# Fitting a nanobody to a Yersiniaceae Zn-binding protein

The nanobody covers a patch of loops where aromatic and aliphatic side chains lie among polar residues and exposed backbone. This surface belongs to the target, a putative Zn-binding protein involved in type VI secretion, from Yersiniaceae. All structures and binding effects here are computed, not measured.

Target sequence: MTKPIIVLGDKTDHGGVVTTACSGFKSQGSLVACEGDTVVCPQHGTTVIIGHAQGFSVGGKNVAREGDQTSCGARLIARHYSLSSGR

Starting nanobody: DVQLVESGGGLVQAGGSLRVSCAASGRTDSINVMGWFRQAPGKEREFVAAIILREDAEYYADSVKGRFTISRDSAKNTVYLQMNSLKPEDTAVYYCAASVSTGHISIDRRSSYDYWGQGTQVTVSS

Backbone model:
């Protein structure tokens, strides 16, 4: 029941965009975001991804997943179609 | 219950390439992460690479980044480690590991992995 991971360029329910992805993970060519990565929110300015205790981590930082919050309370939305090149 | 069997180790000259494989059997649909660790004589077992299976998300230790590639064949429940530009310091027993945890998984820590293979020896001669 794990939620999809978040990559660079994914959006939030506030219309924000993930602008850094420094986890060190790569998924199908996309850089994977983690806690502390930057989300630029049109409503709230520069915000950061808040880590959760569940899921995957590396170096003490949790990998971001769909539904994780930013510091302004936005929820991250995974961009499933961009990870499927066989369209 | 999950069983892991490594294969493909051997002797190779420095600068050469080798691919090791890890075949998983048993309750493989419960596996969330598969990883490679290695242990040189007299050293602690160290993280090499891991793949989050549902996402095909891969991560590498700095010492192997750019030289090693982790991949998988989900139809065969097999994970591979392609090792290029091998150095004598890559000489070690390479262990496959799997995590079935539904909670938190620190992919670079041995303690997050529930199942381990017996290892395959890779020897890189100068």

Numbering is sequential along each chain and follows no antibody scheme. Each variant is made from and compared with the reference, the best design so far, initially the starting nanobody. All mutations are in the binder.

## E55N/I105M

True or false: with E55N/I105M, the binder no longer binds as well as the reference. True, predicted binding is far weaker.

In the reference, E55 in CDR2 rests against target I5 and hydrogen-bonds through its backbone to target S27. I105 in CDR3 touches target F56 and pairs with the backbone of target G55 and S57. The variant has no reliable pose, so neither the lost charge nor the more flexible methionine can be singled out.

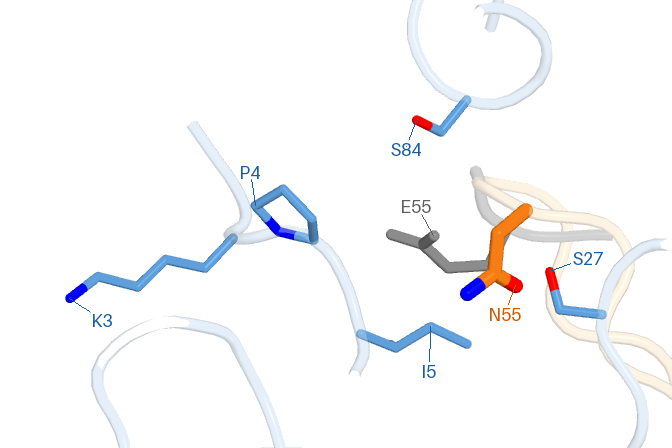
E55N is shown with the old side chain gray, the new one orange, and target residues including I5 and S27 blue. Only one of the repeated predictions is pictured each time, with dashes for its possible hydrogen bonds; a bond that most other predictions lack is treated as absent in the text.

## I52Y/Y59W

Should I52Y/Y59W be avoided? Yes, predicted binding drops.

Both CDR2 residues normally meet target F25, with I52 also touching target F56 and Y59 touching target G24 and V58. Larger side chains may crowd this hydrophobic patch, but the variant cannot be placed with enough confidence to tell.

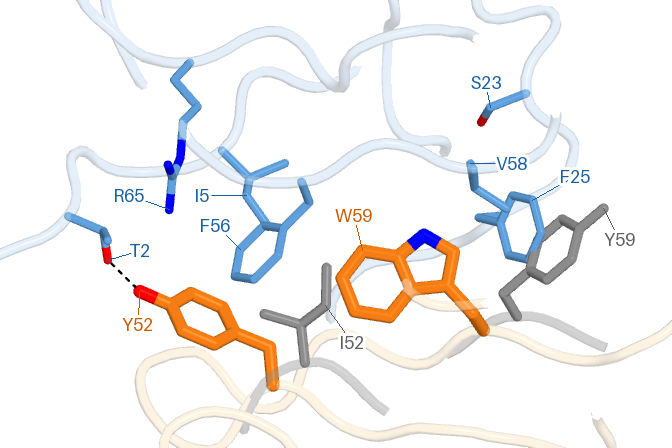
I52Y and Y59W appear with target F25, F56 and V58.

## A57H/H104L

Is A57H/H104L better, worse or the same as the reference for binding? Worse, by prediction.

In the reference, the small A57 in CDR2 sits against target S27, while H104 in CDR3 hydrogen-bonds to target S57 and the backbone of target A53 and G55. Histidine adds bulk at the first site, and leucine removes side-chain hydrogen bonding at the second. Without a dependable pose, the cause stays open.

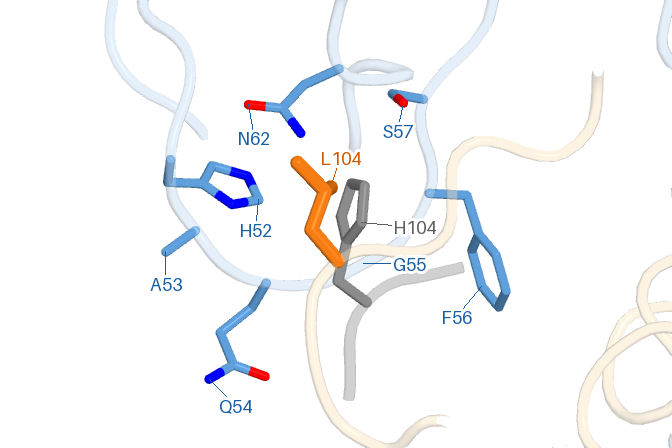
H104L appears with target A53, G55 and S57.

## G103A/D108E

What is the verdict on G103A/D108E: tighter, looser or the same binding? About the same, as modelled.

In CDR3, residue 103 only grazes target G55 as either glycine or alanine. E108, like the aspartate, touches target V58 and hydrogen-bonds to the backbone of target G59. Binder E55 gains a salt bridge to target R65, while binder I107 loses contact with target V58. These shifts may cancel, and the reference stays.

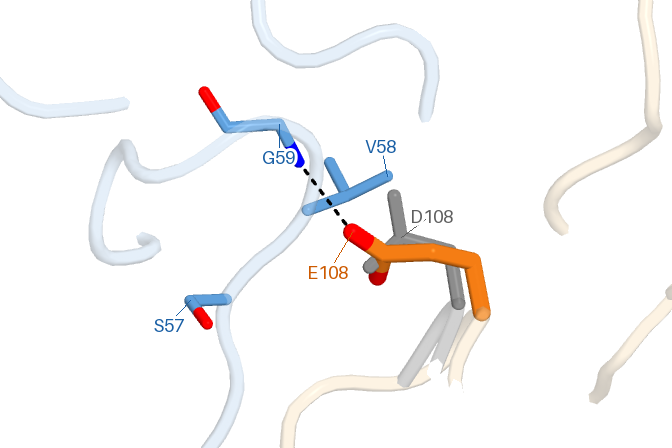
D108E appears with target S57, V58 and G59.

## S106T

Does S106T improve or worsen binding? Neither; it looks neutral in the prediction.

Threonine retains a hydroxyl, and this CDR3 position keeps its hydrogen bond to target S57. A new contact between binder H104 and target F56 brings no clear benefit, and serine stays.

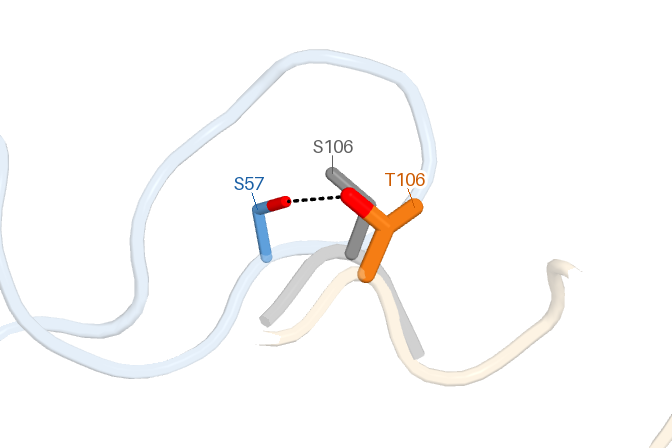
S106T appears beside target S57.

## I52F/D56Y

True or false: I52F/D56Y binds less well than the reference. True, computed binding falls sharply.

In the reference's CDR2, I52 nestles against target F25 and F56, while D56 only skims target K26, S27 and Q28. The added rings may not fit, but no trustworthy pose emerges to show which mutation matters.

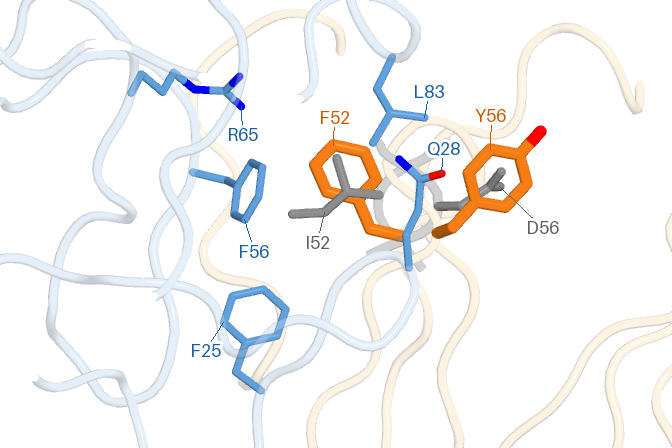
I52F and D56Y appear with target F25, Q28 and F56.

## H104S

Should H104S be avoided? Not necessarily; it is predicted to be neutral, though it is not carried forward.

The short serine merely brushes target Q54 and G55, giving up histidine's hydrogen bonds to target A53, G55 and S57. Further along CDR3, I107 loses target V58 and D108 loses its bond to target G59. These losses do not explain the unchanged outcome, which suggests that histidine is dispensable here.

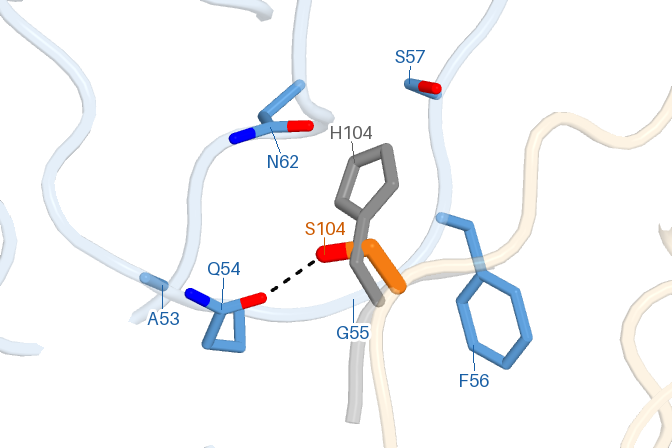
H104S appears with target A53, Q54, G55 and S57.

## E55D

Is E55D better, worse or the same as the reference for binding? Better, by prediction, and it becomes the reference.

The shorter CDR2 side chain keeps the contact with target I5, the backbone still bonds to target S27, and a salt bridge forms with target R65. Aspartate probably positions the same negative charge more favorably. Binder A57 also gains contact with target F25, and binder K65 hydrogen-bonds to target S23.

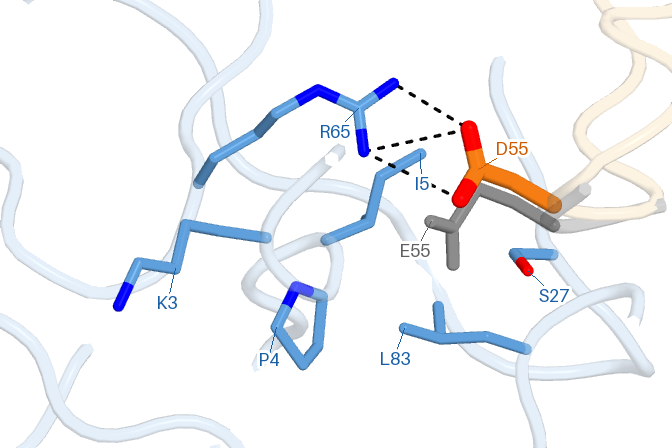
E55D appears with target I5, S27 and R65.

## I52N/D55E

Does I52N/D55E give tighter, looser or the same binding? Much looser, as modelled.

D55E undoes the preceding gain, while I52N puts a polar amide where CDR2 meets the rings of target F25 and F56. Both could contribute, although the variant's placement is too uncertain to read new contacts.

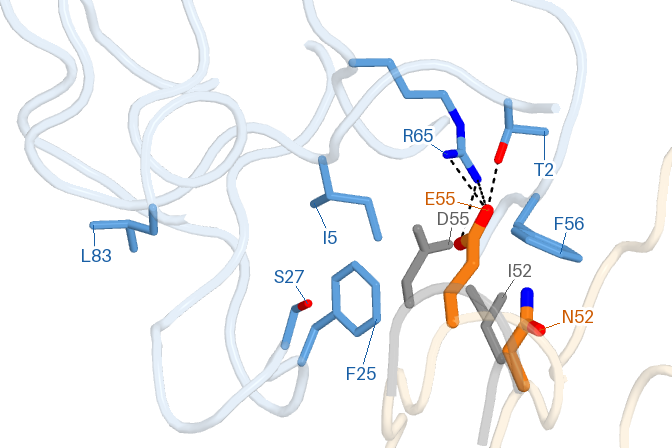
I52N and D55E appear with target F25, F56 and R65.

## N32T/I52L

Does N32T/I52L improve or worsen binding? It improves predicted binding, and both mutations join E55D in the reference.

Residue 32 in CDR1 still touches target F56, and residue 52 in CDR2 still meets target F25 and F56. Threonine's methyl group and leucine's different branching may suit these rings, but their effects cannot be separated. Binder G103 gains a backbone hydrogen bond with target G55. Meanwhile, binder A57, K65 and D108 lose their respective links to target F25, S23 and G59.

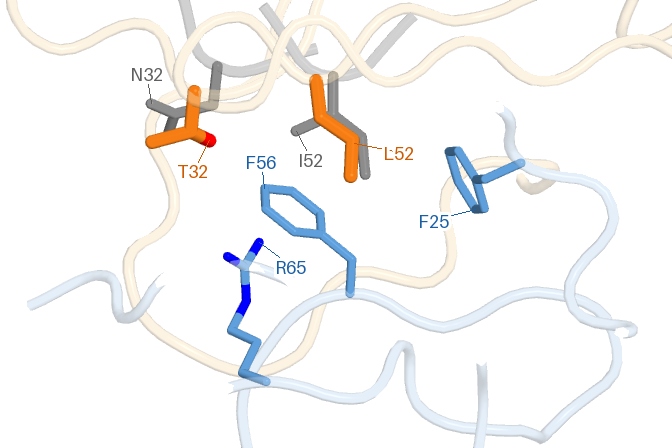
N32T and I52L appear with target F25, F56 and R65.

## L52N

True or false: with L52N, the binder no longer binds as well as the reference. True, it is expected to bind far less well.

Leucine lies against target F25 and F56, whereas the asparagine variant finds no convincing pose. The two side chains are similar in size, so this single mutation suggests that the position needs a nonpolar surface.

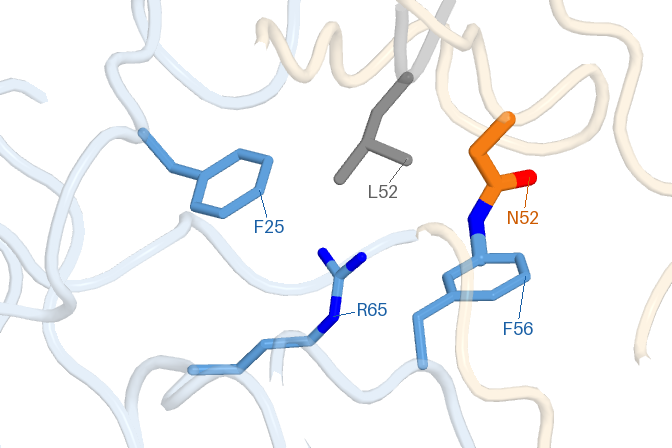
L52N appears with target F25, F56 and R65.

## D55Q/Y59W

Should D55Q/Y59W be avoided? Yes, predicted binding drops steeply.

In CDR2, neutral Q55 touches target T2 and I5 but lacks the salt bridge to target R65 and the bond to target S27. W59 keeps tyrosine's partners, target G24, F25 and V58. Binder T32 and G103 also lose their links to target F56 and G55. The missing charge is a plausible cause, though tryptophan may contribute.

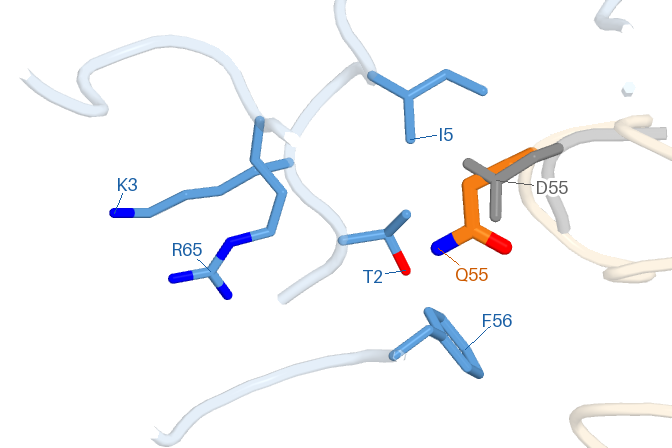
D55Q appears with target T2, I5 and R65.

## D55Y

Is D55Y better, worse or the same as the reference for binding? Worse, as computed.

Tyrosine spreads across target T2, P4, I5 and F56, bonds to the backbone of target K3 and retains the link to target S27. However, the salt bridge to target R65 disappears, as does binder G103's bond to target G55. Broader contact apparently cannot replace a well-placed charge.

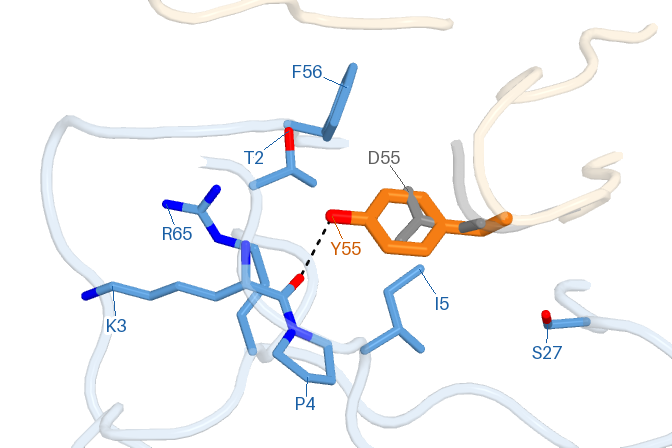
D55Y appears with target T2, K3, P4, I5, F56 and R65.

## I107L

What is the verdict on I107L: tighter, looser or the same binding? Looser, by prediction.

This CDR3 residue keeps its contacts with target F25 and F56 and its backbone pairing with target S57, but no longer reaches target V58. Binder G103 loses its bond to target G55. New hydrogen bonds from binder Y60, K65 and D108 to target G24, S23 and G59 do not compensate. Isoleucine's shape may fit better, although the V58 contact alone is no full explanation, since neutral variants also lose it.

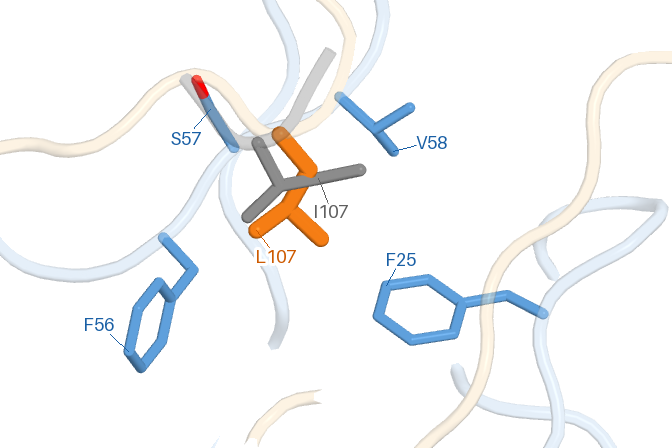
I107L appears with target F25, F56, S57 and V58.

## Y59F/H104R

Does Y59F/H104R improve or worsen binding? It worsens modelled binding.

Lacking the hydroxyl, F59 in CDR2 trades target G24 for V63 while keeping target F25 and V58. R104 in CDR3 leaves target S57 and bonds to the backbone of target A53. Binder K65 and D108 gain contacts, but binder T32, L52 and G103 lose target F56, F25 and G55, respectively. Either mutation might unsettle the packing around the target's rings.

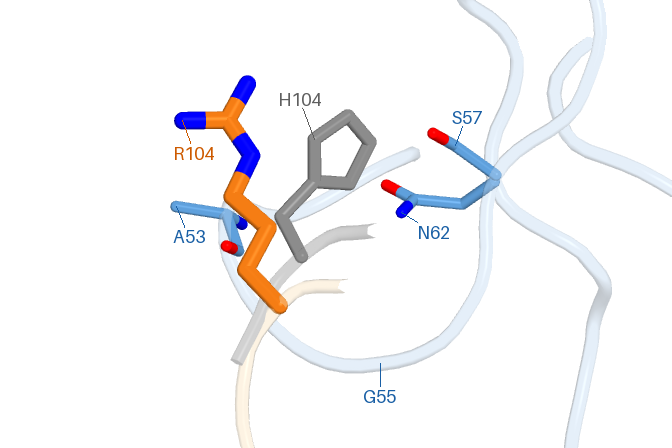
H104R appears with target A53, G55 and S57.

## D108E

True or false: with D108E, the binder no longer binds as well as the reference. False; it is predicted to bind better and becomes the reference.

Glutamate keeps this CDR3 position against target V58 and restores the hydrogen bond to the backbone of target G59, probably through its longer reach. In the neutral G103A/D108E comparison, aspartate already makes that bond. This may explain the difference, although G103A could also mask a benefit.

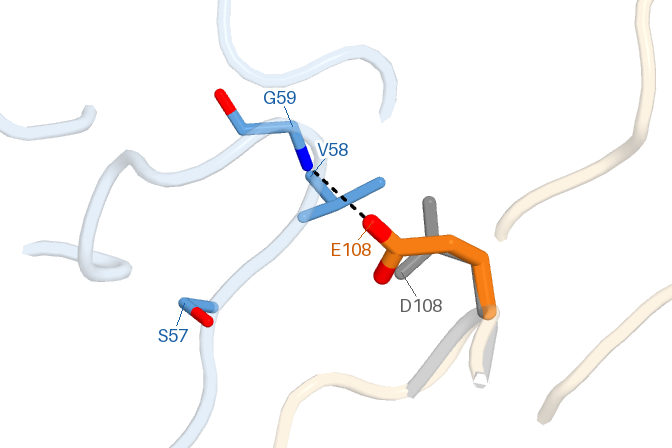
D108E appears with target S57, V58 and G59.

## The resulting design

The best design overall carries N32T/I52L/E55D/D108E. It is predicted to bind far better than the starting nanobody, with moderate confidence in the modelled interface.

Final sequence: DVQLVESGGGLVQAGGSLRVSCAASGRTDSITVMGWFRQAPGKEREFVAAILLRDDAEYYADSVKGRFTISRDSAKNTVYLQMNSLKPEDTAVYYCAASVSTGHISIERRSSYDYWGQGTQVTVSS

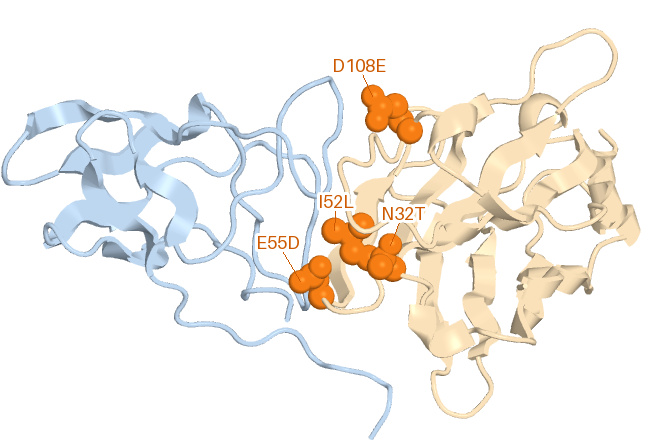
The whole complex shows the target in pale blue and the binder in pale orange, with the N32T/I52L/E55D/D108E side chains as orange spheres.

## What this target wants from a binder

The predictions favor close hydrophobic packing over target F25, F56 and V58, supplied by binder T32, V33, L52, Y59, I105 and I107. Binder position 52 appears to need an aliphatic side chain, and position 107 prefers isoleucine to leucine. Backbone hydrogen bonds frame this patch, joining CDR3 to target G55 and S57, and binder E58 to target K26.

Around it, the predictions favor aspartate at binder position 55 to meet target R65, and glutamate at position 108 to reach the backbone of target G59. In the starting design, position 104 tolerates serine and position 106 tolerates threonine.

The clearest things to avoid are a polar amide at binder position 52 and an uncharged residue at 55. Variants with an aromatic residue at 52 or a replacement for Y59 also fare poorly, though always alongside another mutation. Additional contacts alone do not ensure better predicted binding.